Researcher: The target is an RNA-binding protein from Bacteroidota: MTKRENDSFSIEDLMQNFIKENNLSKGMQKIKVEETWTKMMGPGVANHTTSVKLQNKTLIVQLKSSVLREELSYGKEKIIKLMNEELGSSVISKLMLV

The starting antibody Fv, numbered sequentially along each chain, is: VH: QVQLQESGPGLVKPSETLSLTCTVSGFSMDNTFIHWVRQAPGKGLEWLGVINGGGNAEYNTPFTSRLTISVDTSKNQFSLKLSSVTAADTAVYYCARDDDEALEHWGQGTLVTVSS VL: EIVLTQSPDFQSVTPKEKVTITCRASQSVDDFLHWYQQKPDQSPKLLIKHVSTLASGIPSRFSGSGSGTDFTLTINSLEAEDAATYYCQQSFGEMETFGQGTKLEIK

Predicted structure:
């Protein structure tokens, strides 16, 4: 067992490991936000949700019902506040219903 | 380097449509939000709306009936159209790039005067 | 709509003095509050994002604090180049707003 081969790979391995951990951390946040949407809005809204995406701090939710988009539009600020409470931090600043 | 540049006519007649473009470079349009902000002479800043590279936009409530913000990714351009203008729409118009909710990069602004 | 009220509207200040500008939100904006500096005939320039984080290239004499509804911008030792109008801005919810501005002049 030689430490030399580990040393010759370790800088590149450290850089790749750092990149992997950053990407995984962002992926975990995205998954948690999508799960929080489903949990909080319930099965009726979830069944009409075709996409949930977080771009920076803007949550972009695609709904296949225009009536539902209009109904939810009156409560966007409350939805943001409740989701951030469940997420434990100020993850979301804006909600776009598309 | 991030750059934004507003362009459009400096003079618009009342009741007509104000049209502006914001030409951008130095960042990916897929990962950006562009805001439009205006400032009447001697007044404060007024937020008009925001759009992403996918065309998803939100508008300041008083403007929802008159304002359209759009994007043309093939031209690296964001556009603003404000219909039925009056003298109250005279302002310097800015486009600005959002970086983590804050407006980190601003264009130089373009003055639009609404006058007969 | 979330109204941001700045205080004071205007302040004339001696160089090297400490300056404090406040911004009060009509409802909580969490930490989605930012500060801008605007000099005459120039675009606004970001100073502080998310309450207390200095933007790139901003001198350390600028600082921000607060939470929820009450926020403060501080200039610890005012320099002549700091004469400008200062705006707070909130980015919470679908409508963003700016404070009415605070103009600083040098005595």
């Amino acid at each position: 067992m030689t430490k030399r081969e580990n040393d010759s790979f370790s800088i590149e391995d450290l850089m790749q490991n750092f990149i992997k951990e950053n990407n995984l951390s962002k992926g975990m946040q995205k998954i948690k936000v999508e799960e929080t949407w489903t949990k909080m809005m319930g099965p009726g809204v979830a069944n009409h949700t075709t996409s949930v995406k977080l771009q920076n701090k803007t949550l972009i939710v695609q709904l296949k019902s225009s009536v539902l988009r209009e109904e939810l539009s009156y409560g966007k600020e409350k939805i943001i506040k409740l989701m951030n409470e469940e997420l434990g931090s100020s993850v979301i600043s804006k909600l776009m219903l598309v | 380097q991030v750059q934004l540049q507003e362009s459009g006519p400096g003079l618009v007649k009342p009741s007509e449509t104000l049209s502006l473009t914001c030409t951008v470079s130095g960042f990916s349009m897929d990962n950006t939000f562009i805001h439009w902000v205006r400032q009447a002479p001697g007044k404060g800043l007024e937020w008009l709306g925001v759009i992403n590279g996918g065309g998803n936009a939100e508008y300041n409530t008083p403007f929802t009936s008159r304002l359209t913000i759009s994007v043309d990714t093939s031209k690296n351009q964001f556009s603003l159209k404000l219909s039925s203008v009056t003298a109250a729409d005279t302002a310097v118009y800015y486009c600005a790039r959002d970086d983590d909710e804050a407006l980190e990069h601003w264009g130089q602004g373009t003055l639009v005067t609404v006058s007969s | 709509e979330i109204v941001l009220t700045q205080s004071p509207d205007f302040q004339s200040v001696t160089p090297k003095e400490k300056v404090t500008i406040t911004c009060r939100a009509s409802q909580s904006v969490d930490d989605f509050l930012h500060w801008y500096q605007q000099k005459p005939d120039q675009s606004p320039k970001l100073l502080i994002k998310h309450v207390s984080t200095l933007a790139s290239g901003i001198p350390s004499r600028f600082s921000g604090s607060g939470s929820g509804t009450d926020f403060t911008l501080t200039i610890n030792s005012l320099e002549a180049e700091d004469a400008a109008t200062y705006y707070c801005q909130q980015s919470f919810g679908e409508m963003e707003t700016f404070g009415q501005g605070t103009k600083l002049e040098i005595k």

Modeller: All structures and outcomes here come from comparing computed predictions, not from measurement.

Researcher: What happens in the first step, with heavy F33H in CDR-H1 and heavy N52R in CDR-H2?

Modeller: Predicted affinity is lower, so the starting design remains the incumbent. Heavy F33 rests against target Q55, T58 and M96, while heavy N52 hydrogen-bonds to target Q55. Histidine is less hydrophobic and arginine is long and charged, so either might suit this strand surface poorly. The variant has no reliable pose, and the two effects cannot be separated.

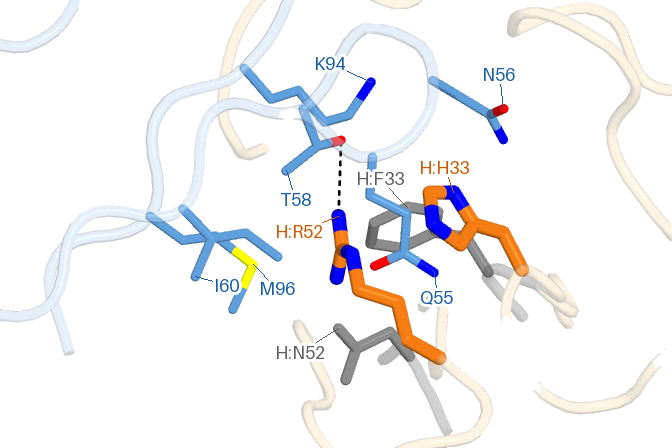
Heavy F33H and N52R near target Q55, T58 and M96, with old side chains gray, new ones orange and target residues blue. Each close-up shows one of several predicted models, with close polar atoms joined by dashes; the text follows the consensus of the predictions, so the two can differ.

Researcher: How about heavy D100S in CDR-H3 with light F92D in CDR-L3?

Modeller: The pair is predicted to destabilize the complex severely. In the incumbent, heavy D100 forms a salt bridge with target K57, and light F92 lies against E77 and I80 on a target helix. The new contacts are uncertain, but serine gives up the charge, and aspartate would put an acid beside target E77. Either could contribute.

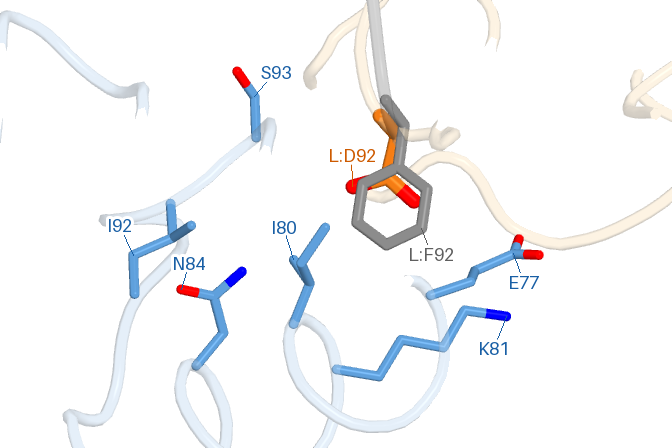
Light F92D, overlaid on the incumbent's pose, with target E77 and I80.

Researcher: And heavy D100W alone?

Modeller: That variant is predicted to bind much more weakly. Tryptophan cannot keep the salt bridge to target K57, and its bulk may be hard to accommodate beside that target loop. This is inference, since the variant cannot be placed with confidence.

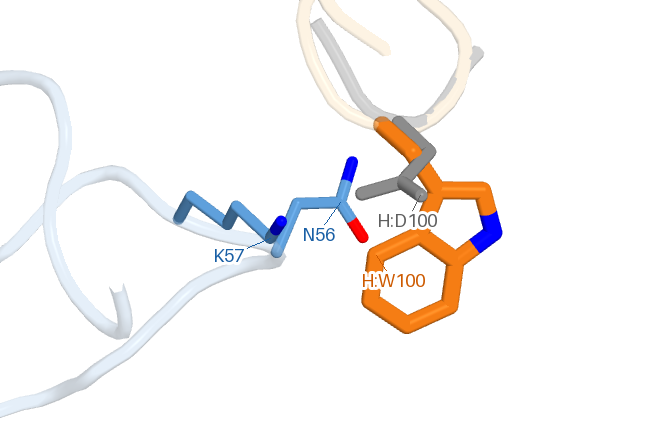
Heavy D100W, overlaid on the incumbent's pose, with target N56 and K57.

Researcher: What does light F92S do?

Modeller: Predicted binding is reduced. No dependable structure emerges, but a small, polar serine probably cannot cover target I80 and the aliphatic part of target E77 as the phenyl ring does.

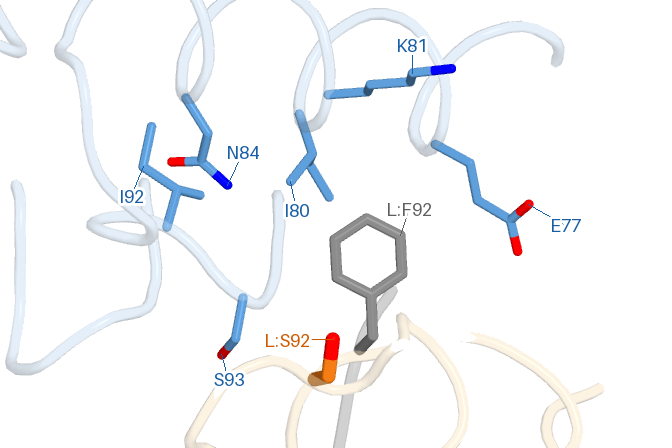
Light F92S beside target E77, I80 and S93.

Researcher: What about heavy E101Y in CDR-H3?

Modeller: Predicted affinity is far lower. Heavy E101 sits against target K57 and S93 and hydrogen-bonds to that serine. Where tyrosine would settle is unclear, though a large neutral ring plausibly suits this lysine-rich area less well than an acid.

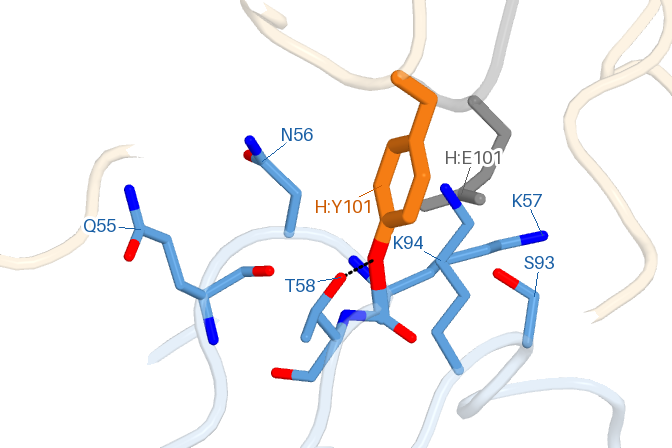
Heavy E101Y among target K57, S93 and K94.

Researcher: How does light F92L compare with the incumbent?

Modeller: Predicted binding is essentially unchanged, and the incumbent stays. Leucine leans on target S93 instead of E77 and I80. Given the serine result, a sizeable hydrophobic side chain seems sufficient here. The salt bridges from heavy D100 to target K57 and from light E94 to target K76 also disappear, which suggests that neither is indispensable.

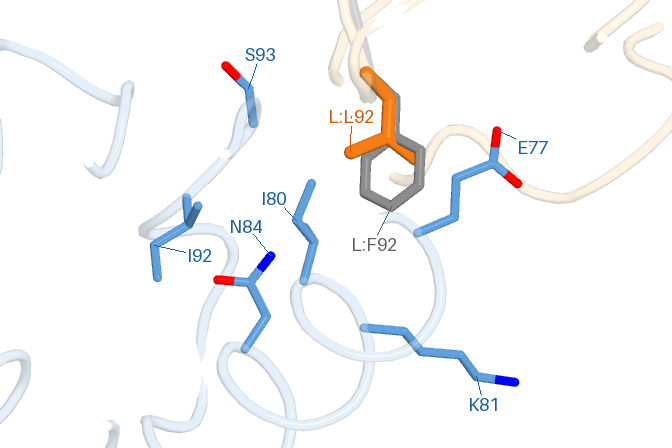
Light F92L with target E77, I80 and S93.

Researcher: Suppose light F92L is combined with heavy N56L in CDR-H2.

Modeller: Predicted affinity is about the same, so neither mutation is kept. Heavy N56 touches target V98, and its replacement also reaches target I60 and M96. Light L92 again shifts to target S93, and light E96 gains packing against target K94. However, heavy F33 loses touch with target M96, so the added hydrophobic contact may amount to a trade.

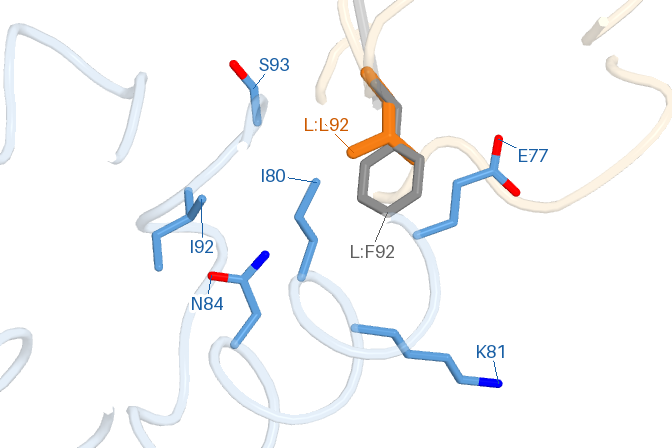
Light F92L, from the paired mutations, near target E77, I80 and S93.

Researcher: What follows from light D31K in CDR-L1?

Modeller: Predicted binding is sharply reduced. Light D31 only grazes target S90, and the lysine variant has no trustworthy pose, so direct contacts do not explain the drop. Reversing the charge may be unfavorable against a target surface carrying so many lysines.

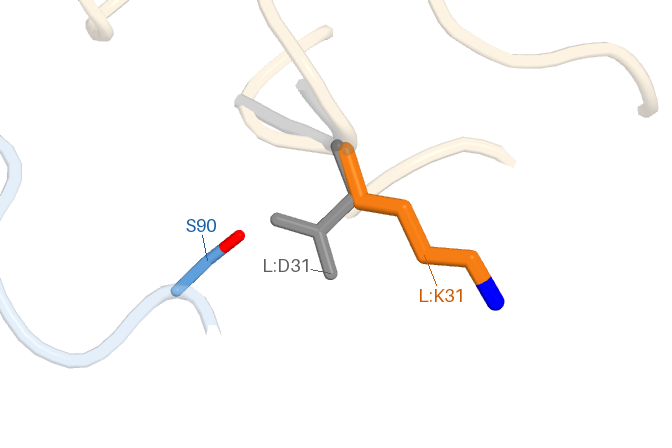
Light D31K, overlaid on the incumbent's pose, with target S90.

Researcher: And its neighbor, light D30R?

Modeller: This is also predicted to destabilize the complex greatly. Light D30 likewise makes only marginal contact with target S90, and arginine's placement is unresolved. Both results would fit a longer-range electrostatic role for these acids.

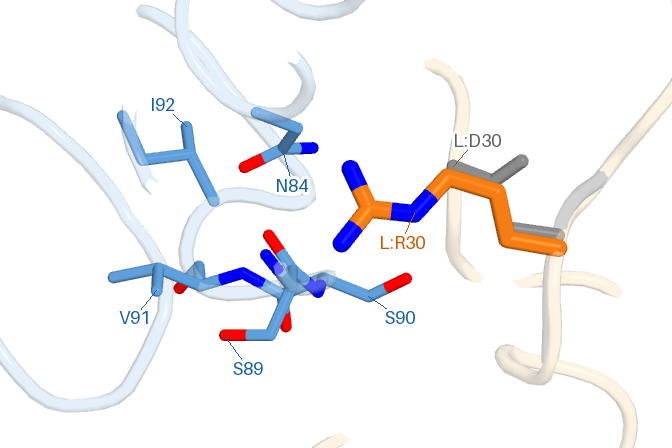
Light D30R, overlaid on the incumbent's pose, with target S89, S90 and V91.

Researcher: What does heavy G53Q in CDR-H2 do?

Modeller: The variant is predicted to bind more tightly and becomes the incumbent. Glycine makes no lasting contact with the target, whereas glutamine hydrogen-bonds to target Q55, already a partner of heavy N52. The longer amide side chain probably helps by reaching an available polar group without sacrificing an existing contact.

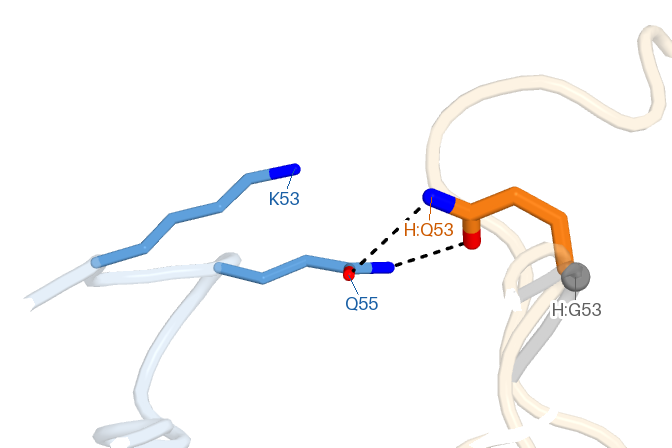
Heavy G53Q beside target K53 and Q55.

Researcher: With heavy Q53 in place, what about heavy F33D?

Modeller: Predicted affinity falls far below the incumbent's. The mutation removes the ring that covers target Q55, T58 and M96. Although the resulting arrangement is uncertain, aspartate offers little nonpolar surface and would probably be costly to bury beside methionine.

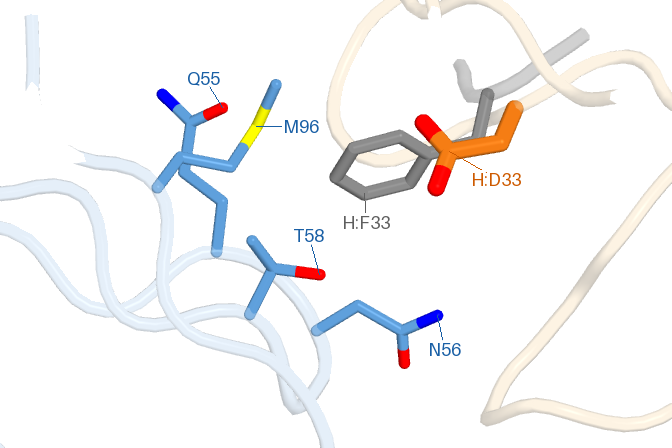
Heavy F33D facing target Q55, T58 and M96.

Researcher: How do heavy F33Y and light G93L, in CDR-L3, fare together?

Modeller: They are predicted to weaken binding greatly, and no clear pose results. Heavy F33 contacts target Q55, T58 and M96, while the light G93 backbone hydrogen-bonds to the backbone of target S93 and to target K94. Tyrosine adds a hydroxyl to a packed site, and leucine may obstruct the close backbone approach. This step isolates neither.

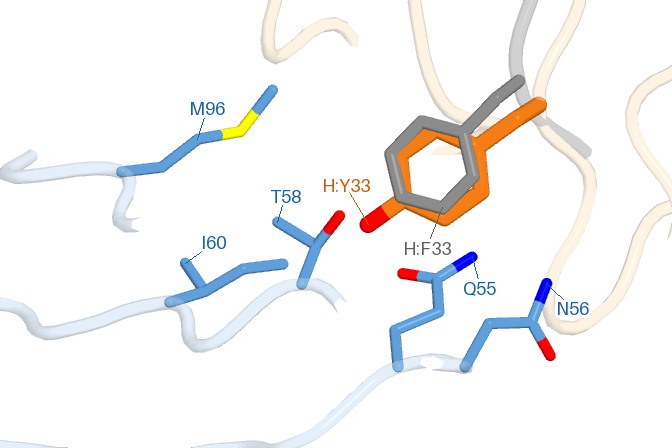
Heavy F33Y with target Q55, T58, I60 and M96.

Researcher: What is the effect of light E94G in CDR-L3?

Modeller: It is predicted to stabilize the complex substantially and is carried forward. In the incumbent, light E94 rests on target K76, while glycine merely brushes target K94 and L95. The gains lie elsewhere: light G93 adds a backbone hydrogen bond to the backbone of target L95, and heavy D98 and E101 form salt bridges with target K94. Light G93 gives up its bond to target K94, and light F32 leaves target S90. Glycine's small size and flexibility may let the loop settle better along the target strand.

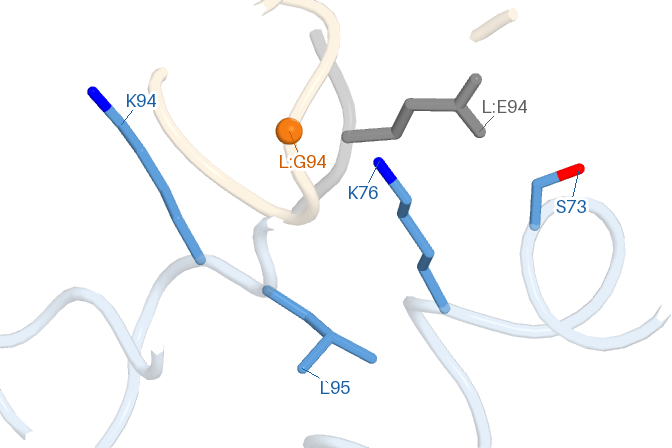
Light E94G near target K76, K94 and L95.

Researcher: On that incumbent, what do heavy N52T and heavy E101L do?

Modeller: Predicted binding is much reduced. Threonine exchanges the hydrogen bond to target Q55 for contact with target M96. Leucine loses the hydrogen bond to target S93 and the salt bridge to target K94, only skimming target T58 and S93, and the heavy D98 salt bridge goes too. Heavy F33 and V50 gain contact with target M96, and heavy E58 bonds to the target L97 backbone, but this apparently cannot offset the polar losses. Neither mutation can be blamed individually.

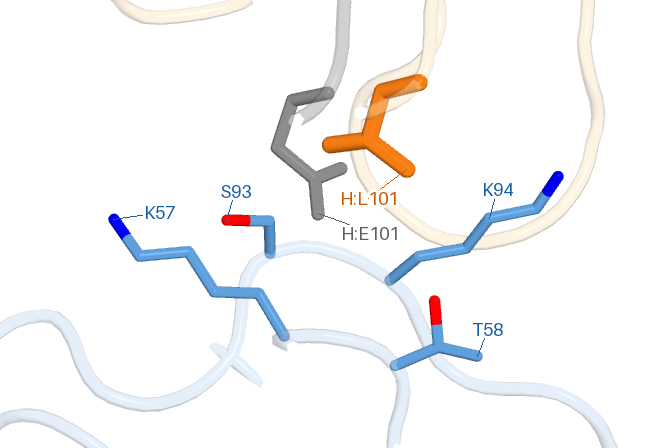
Heavy E101L among target K57, T58, S93 and K94.

Researcher: And heavy E101D?

Modeller: Predicted affinity holds roughly level, so the incumbent keeps glutamate. Aspartate preserves the hydrogen bond to target S93 and the salt bridge to target K94, and also touches target K57. Acidic character seems to matter more here than exact length.

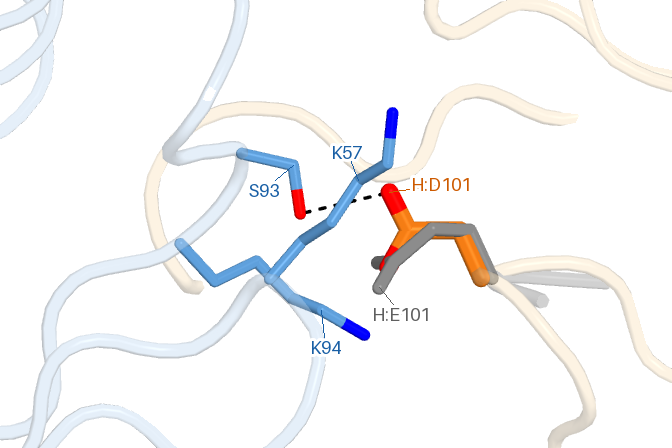
Heavy E101D with target K57, S93 and K94.

Researcher: What about heavy N52S with light G93L?

Modeller: This variant is predicted to bind far more weakly, and its geometry is uncertain. Serine may be too short to replace the heavy N52 bond to target Q55, and leucine may disturb the backbone pairing of light G93 with target S93 and L95. Both variants containing light G93L fare badly, but each carries another mutation.

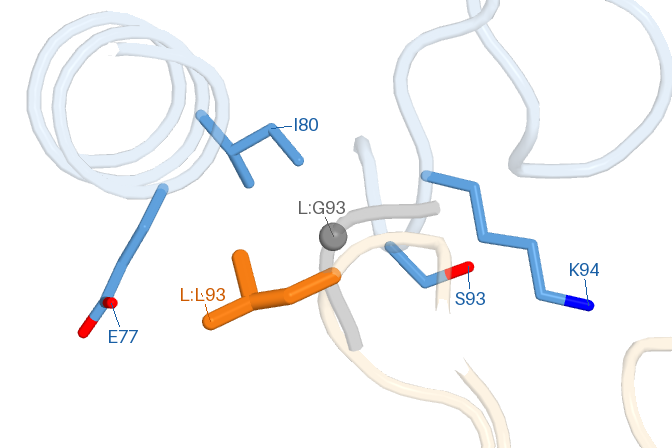
Light G93L beside target E77, I80, S93 and K94.

Researcher: How do heavy G54E in CDR-H2 and heavy D98E in CDR-H3 compare with the incumbent?

Modeller: Predicted binding is improved, and both are kept. Heavy G54 has no stable contact, whereas glutamate there forms a salt bridge with target K53. Heavy E98 retains the aspartate's bridge to target K94, although heavy E101 loses its bonds to target S93 and K94. The new charge pair is a plausible source of the gain, but the longer acid at heavy 98 could also contribute.

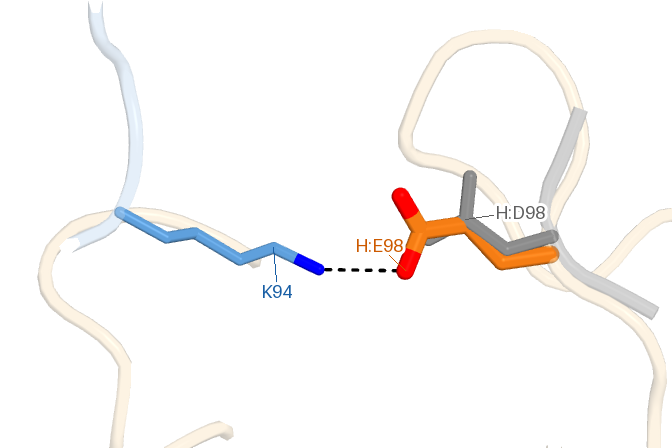
Heavy D98E beside target K94.

Researcher: Which design is best overall?

Modeller: The one carrying heavy G53Q, G54E and D98E with light E94G. Its predicted affinity is far higher than the starting design's, and its interface is modelled with confidence. Its sequence is: VH: QVQLQESGPGLVKPSETLSLTCTVSGFSMDNTFIHWVRQAPGKGLEWLGVINQEGNAEYNTPFTSRLTISVDTSKNQFSLKLSSVTAADTAVYYCAREDDEALEHWGQGTLVTVSS VL: EIVLTQSPDFQSVTPKEKVTITCRASQSVDDFLHWYQQKPDQSPKLLIKHVSTLASGIPSRFSGSGSGTDFTLTINSLEAEDAATYYCQQSFGGMETFGQGTKLEIK

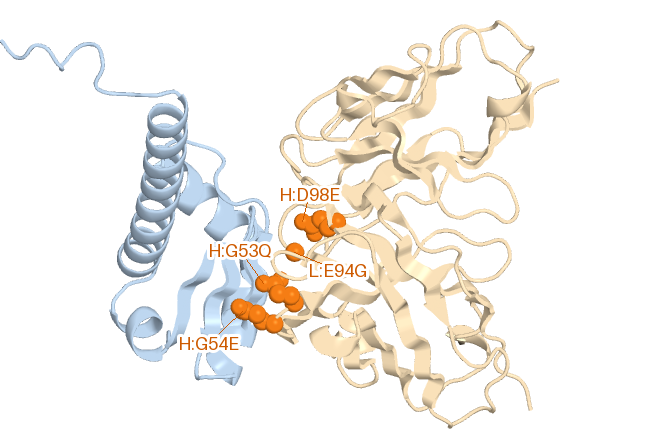
The whole final complex, with the target pale blue, the binder pale orange and side chains that differ from the start as orange spheres.

Researcher: What does this target want from a binder?

Modeller: The predictions favor acids facing its lysines: heavy E54 for target K53, heavy E58 for target K76, and heavy E98 and light E96 for target K94. They also favor amides at heavy 31, 52 and 53, hydrogen-bonding to target Q55. Packing comes from heavy F33 against target Q55 and T58, heavy N56 against target I60 and V98, light F32 against target K57 and S93, and light F92 against the target helix, though leucine is tolerated at light 92. Glycines at light 93 and 94 appear to allow backbone pairing with target S93 and L95.

The predictions disfavor positive charge at light 30 or 31, small polar replacements for heavy F33 or light F92, and tryptophan at heavy 100. At heavy 101, they favor keeping either acid over introducing a bulky neutral side chain.